The surface covered by the starting minibinder, on an RloB domain-containing protein from Pseudomonadota, was a largely hydrophobic patch of helix and loop, with a serine, a glutamine and backbone groups available for hydrogen bonds. All structures here were computed, and each verdict on binding was predicted from the modeled interface, not measured.

Target sequence: MPRKQRHVSLTTLLIVGEGSDDKAFIDHLKNLFQQRYSGRKVTVKAGDGGSPGNIITHASRAYQAEAYNQRYLVLDADIPPTPAEQKNAQAAGYGIILWQPQCLEGALLDVLGEGVQAHESSQALKQRLHPRLAAHHTRPEAYAVLFSQPVLAATQNSSVAEVRDLLLGA

Starting binder, 73 residues: QASANFSALEKAKIIYEAGVKPLYEKIKAGKATPFDEKELENNKEVVENFLEKGEKAGEDVKEVKELMKKLEQ

The binder's first helix lay against target P150, V151 and A154, its second against target L112, G113, V151 and the stretch from A144 to S148, and its opening loop reached target Q156. Throughout, residues numbered above 100 belong to the target and the rest to the binder. Each step was made on, and compared with, the parent sequence, meaning the best design up to that point.

Step 1 was N42→V, in the second helix, where the asparagine had packed against target V145 and L146 and hydrogen-bonded to their backbone. Where this swap was made, predicted affinity climbed, and the variant became the parent sequence. Valine kept only the packing on L146. A compact nonpolar side chain may have suited this hydrophobic loop better than an amide, which is costly to strip of water.

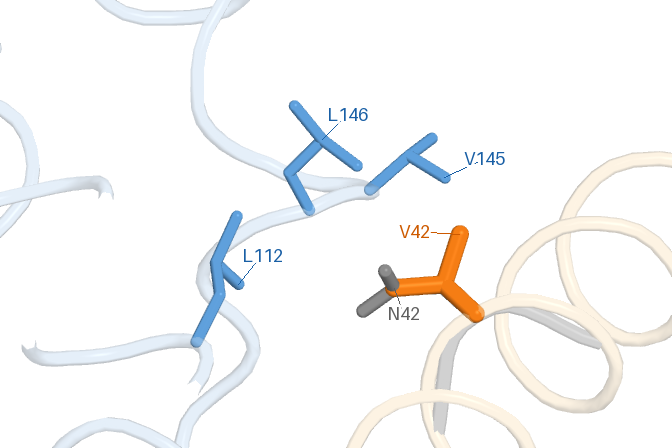
N42→V beside target L112, V145 and L146, with the old side chain gray, the new one orange and target residues blue. The close-ups each come from a single predicted structure, whose polar contacts are dashed; some don't hold up in repeat predictions, and the text doesn't count them.

Step 2 was K11→Q + N49→F + K65→E. K11 had rested on target Q156, N49 had touched G113 and hydrogen-bonded to the L112 backbone, and K65, in the third helix, had no lasting contact. The predicted effect on binding was a large reduction. The variant could not be placed reliably on the target. Phenylalanine cannot make the asparagine's hydrogen bond, one possible cause among the three swaps.

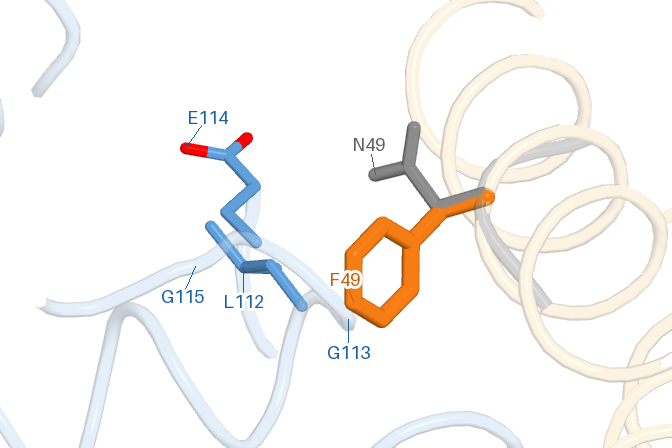
N49→F, overlaid on the parent pose, near target L112, G113 and E114.

Step 3 was G19→W, at a first-helix glycine that had only grazed target P150. The change seemed to hurt predicted binding badly, and no dependable bound arrangement emerged. The helix probably passed too close to the target here to admit a bulky side chain.

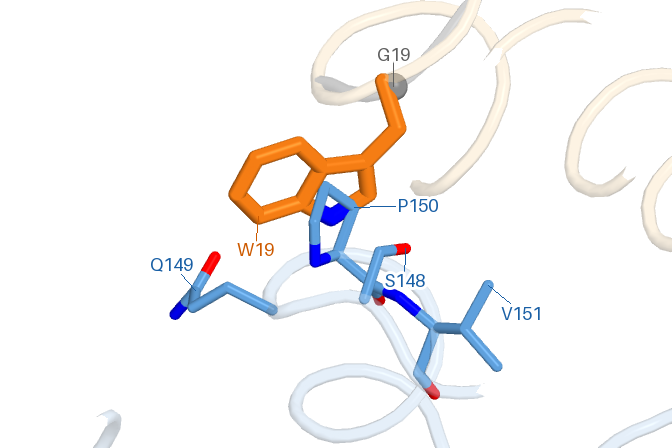
G19→W, overlaid on the parent pose, near target Q149, P150 and V151.

Step 4 was V46→L, where the second-helix valine had nestled against target L112 and V151. Once leucine was introduced, the design became a far weaker binder in the prediction, with no settled position. Both side chains are hydrophobic, so the likely issue was shape: leucine reaches farther and may have propped the surfaces apart.

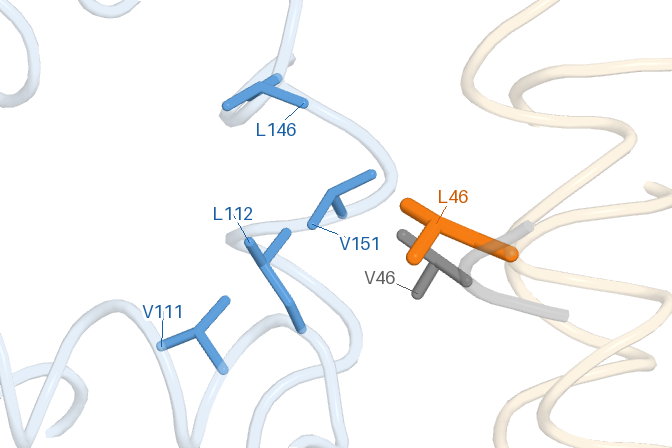
V46→L among target V111, L112, L146 and V151.

Step 5 was I15→L + G19→I + F35→M. In the first helix, I15 had packed against target V151 and A154 and G19 had skimmed P150; in the second, F35 had covered A144 and V145. On predicted binding, the advantage went to the parent sequence by a wide margin. L15 now touched P150 and V151, I19 pressed on P150, and M35 scarcely reached V145. Elsewhere, I14 lost A154, F6 lost Q156, E39 moved from S148 to V145, and N5 and K11 gained hydrogen bonds to Q156. The binder seemed to have shifted, giving up packing that the new bonds did not repay.

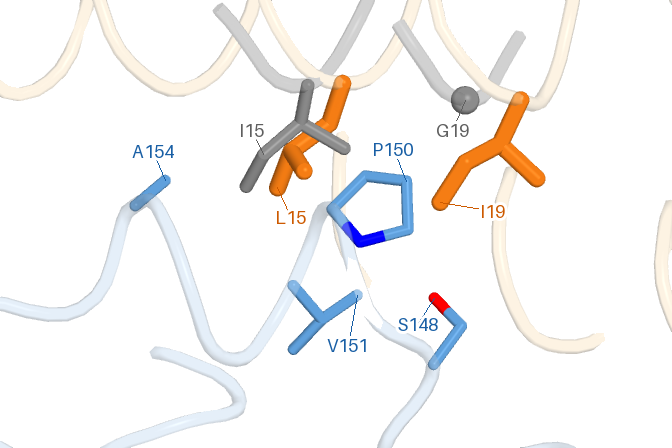
I15→L + G19→I near target P150, V151 and A154.

Step 6 was K38→I + V46→L + N49→I, all in the second helix. K38 had brushed target V145, V46 had sat against L112 and V151, and N49 had bonded to the L112 backbone. With these swaps, the design ranked far below the parent sequence in predicted binding, and its placement was uncertain. V46→L had been damaging alone and could account for this, so little was learned about its companions.

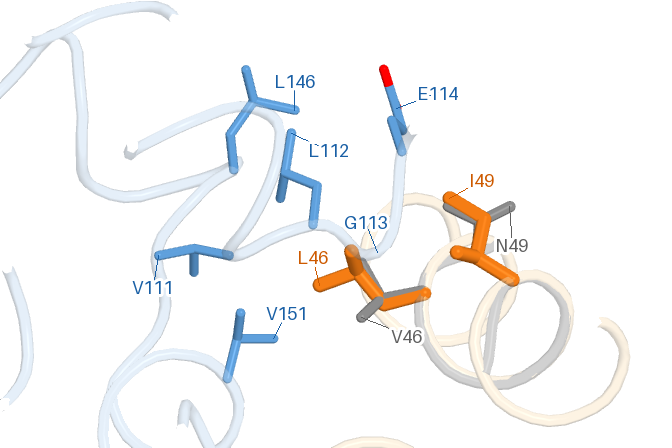
V46→L + N49→I, overlaid on the parent pose, near target L112, G113 and V151.

Step 7 was A4→L + N5→S + F6→L, in the opening loop. A4 and N5 had lightly touched target Q156, and F6 had lain against it. With these swaps made, predicted affinity was roughly preserved, and the parent sequence stayed as it was. L4 and S5 remained marginal, while L6 packed against Q156 and hydrogen-bonded to it through its own backbone. The aromatic ring appeared dispensable.

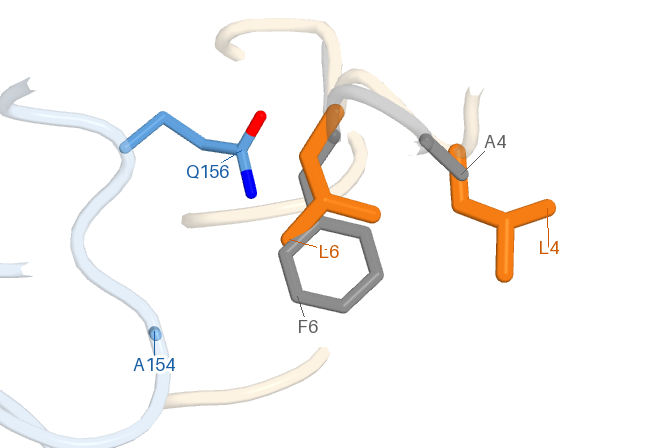
A4→L + F6→L near target A154 and Q156.

Step 8 was I15→W, where the isoleucine had bridged target V151 and A154. The computed effect on binding was a steep reduction, and the complex was left poorly defined. Tryptophan was probably too bulky for the space beside those residues.

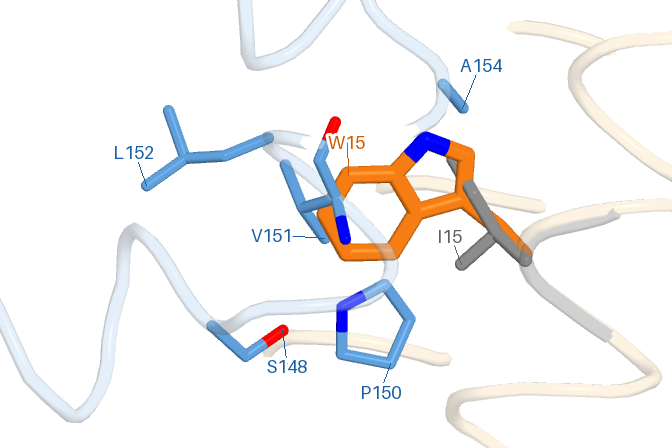
I15→W, overlaid on the parent pose, near target P150, V151 and A154.

Step 9 was A4→G + F6→L + E39→D. A4 had grazed target Q156, F6 had leaned on it, and E39, in the second helix, had packed against S148. The change seemed to do serious harm to predicted binding, leaving no trustworthy contacts to inspect. Since F6→L had been tolerated in step 7, the flexibility of glycine or the shorter reach of aspartate was a likelier cause.

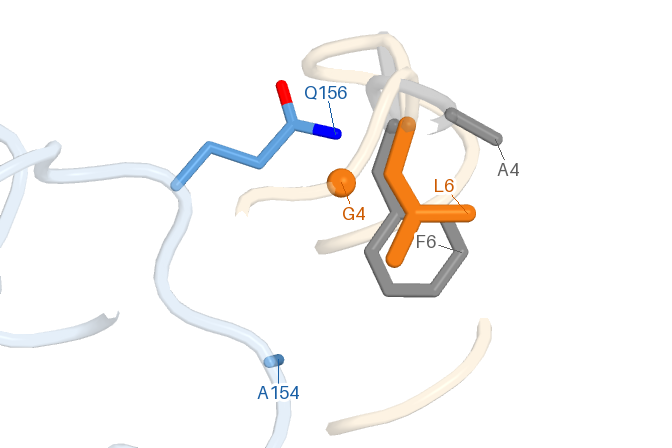
A4→G + F6→L near target A154 and Q156.

Step 10 was A18→L + K38→V + V42→W. A18, in the first helix, had rested on target P150, K38 had just reached V145, and V42 had met L146. Once these swaps were introduced, the design was predicted to bind far more weakly, and its position was unresolved. Enlarging two small interface residues may have crowded the target, though neither swap was tested alone.

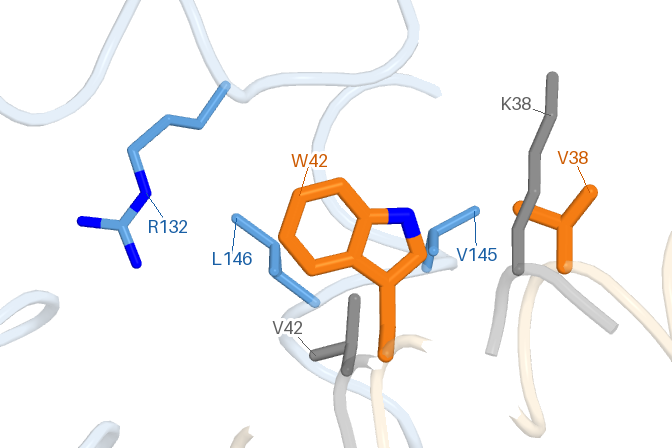
K38→V + V42→W near target R132, V145 and L146.

Step 11 was I15→V + N49→L + K53→Q. I15 had contacted target V151 and A154, N49 had bonded to the L112 backbone, and both N49 and K53 had lain against G113. In modeled binding, the parent sequence held a large advantage, and the variant found no definite seat. Thinner packing at position 15 and a missing hydrogen bond at 49 were both plausible reasons.

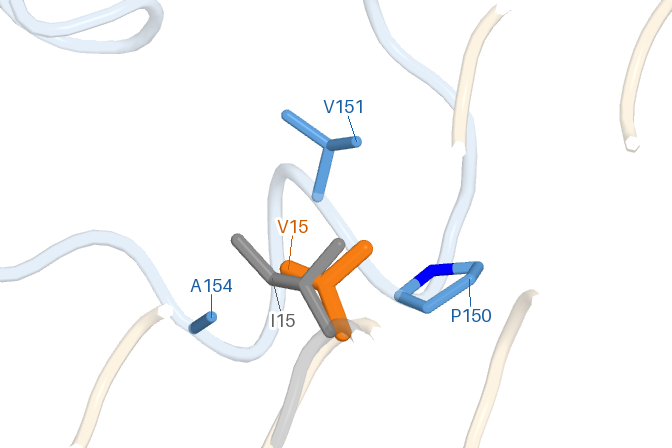
I15→V near target P150, V151 and A154.

Step 12 was V46→M + F50→M + K53→N, along the second helix. V46 had touched target L112 and V151, F50 had covered L112 and G113, and K53 had flanked G113. With these swaps, the design was expected to rank far below the parent sequence as a binder. Its contacts could not be read with confidence. Flexible methionines may have fitted around L112 less well than the stiffer valine and phenylalanine.

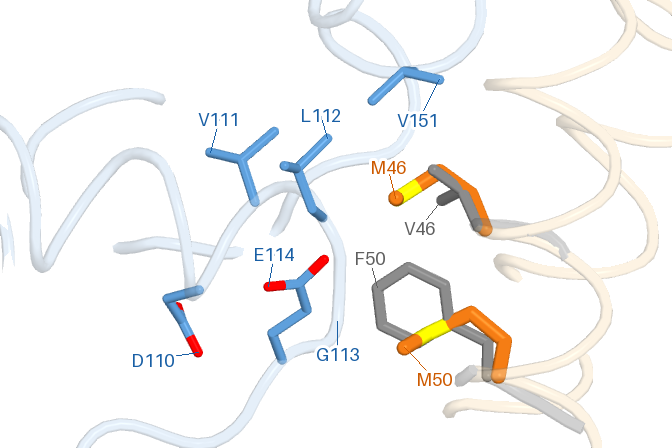
V46→M + F50→M, overlaid on the parent pose, near target L112, G113 and V151.

Step 13 was V46→R, again at the valine facing target L112 and V151. Where this swap was made, predicted affinity fell sharply, and no reliable complex formed in the model. Arginine would likely have forced both extra length and a charge into a snug nonpolar site.

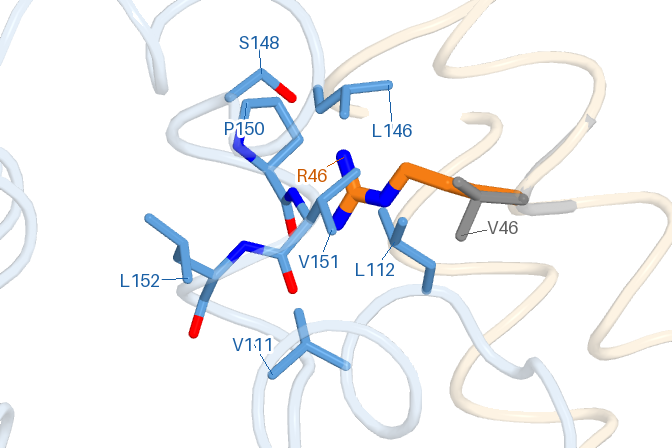
V46→R, overlaid on the parent pose, near target L112, L146 and V151.

Step 14 was N5→Q + I15→V + A18→I. N5 had skimmed target Q156, I15 had spanned V151 and A154, and A18 had sat on P150. The predicted effect on binding was a heavy loss, with the binder's orientation in doubt. I15→V was shared with step 11 but never isolated, and a branched isoleucine so near P150 could also have been responsible.

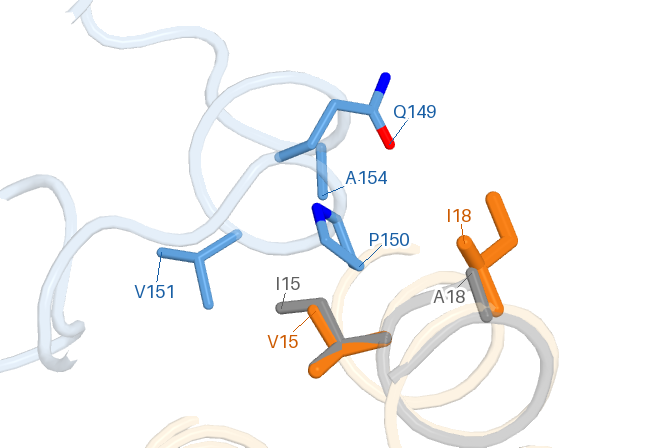
I15→V + A18→I near target P150, V151 and A154.

Step 15 was I15→F + E39→M + V42→H. I15 had leaned on target V151 and A154, E39 on S148, and V42 on L146. The change appeared to hurt computed binding severely, and the model gave no clear placement. Rings at positions 15 and 42 may have overfilled spaces that had held smaller side chains.

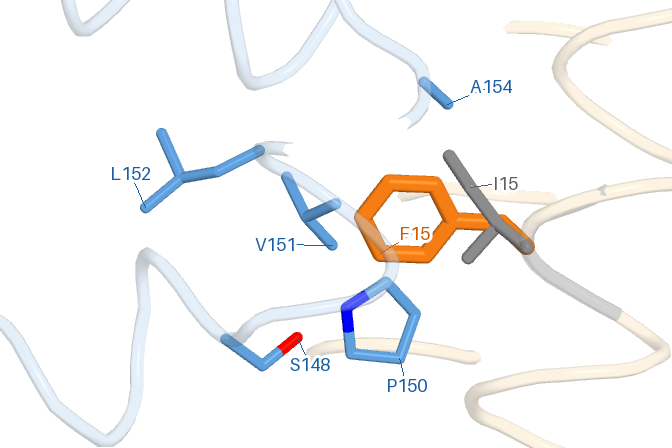
I15→F, overlaid on the parent pose, near target P150, V151 and A154.

Step 16 was F50→L, where the ring had lain over target L112 and G113. Once leucine was introduced, the design became a much weaker predicted binder, without a convincing bound position. Glycine leaves the target's backbone exposed, and a broad, flat ring probably covered it in a way leucine could not.

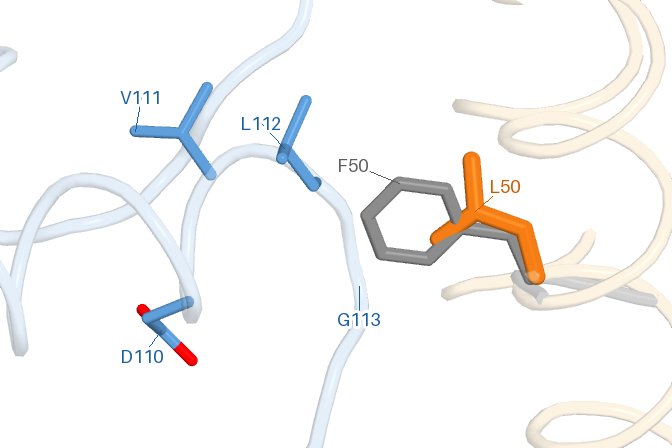
F50→L, overlaid on the parent pose, near target V111, L112 and G113.

Step 17 was F6→R + A18→K + V42→A. F6 had packed against target Q156, A18 against P150, and V42 against L146. On predicted binding, the advantage went to the variant, which became the parent sequence. R6 kept the packing on Q156, bonded to it through its own backbone, and added a hydrogen bond to the backbone of A154. K18 still rested on P150, and A42 touched both V145 and L146. The added bonds or a closer approach at position 42 may have helped, but the swaps were not separated.

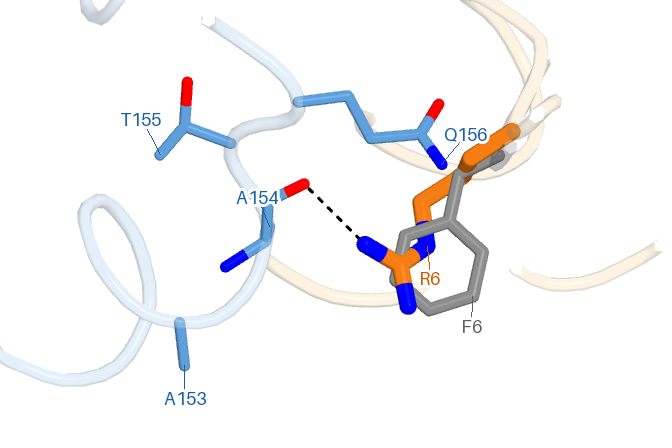
F6→R near target A153, A154, T155 and Q156.

The step 17 variant was the best design overall, differing from the start by F6→R + A18→K + N42→A. It ranked far above the start in predicted binding, and its interface was modeled with confidence, although binder E45 lay near the like-charged target E114.

Final sequence: QASANRSALEKAKIIYEKGVKPLYEKIKAGKATPFDEKELEANKEVVENFLEKGEKAGEDVKEVKELMKKLEQ

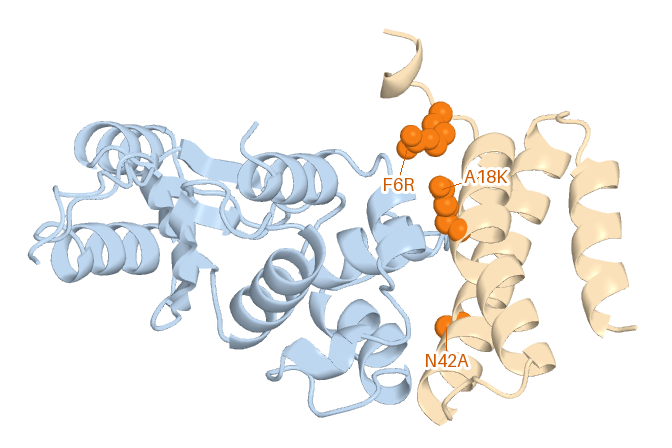
The final complex, with the target pale blue, the binder pale orange and the side chains that differ from the start as orange spheres.

For this target, the predictions favored a closely fitted hydrophobic core: binder I15 against target V151 and A154, V46 against L112 and V151, and aromatic F50 over L112 and G113. They also favored a small nonpolar residue at binder position 42, facing target V145 and L146, and glycine at 19, beside P150. Around this core, the best design kept F35 on target A144 and V145, E39 and N43 at S148, and N49 bonded to the L112 backbone, though none was tested alone. The edge accepted long polar side chains, with R6 reaching target A154 and Q156 and K18 lying on P150. The clearest things to avoid were great bulk at positions 15 and 19, a longer side chain than valine at 46, and loss of the ring at 50.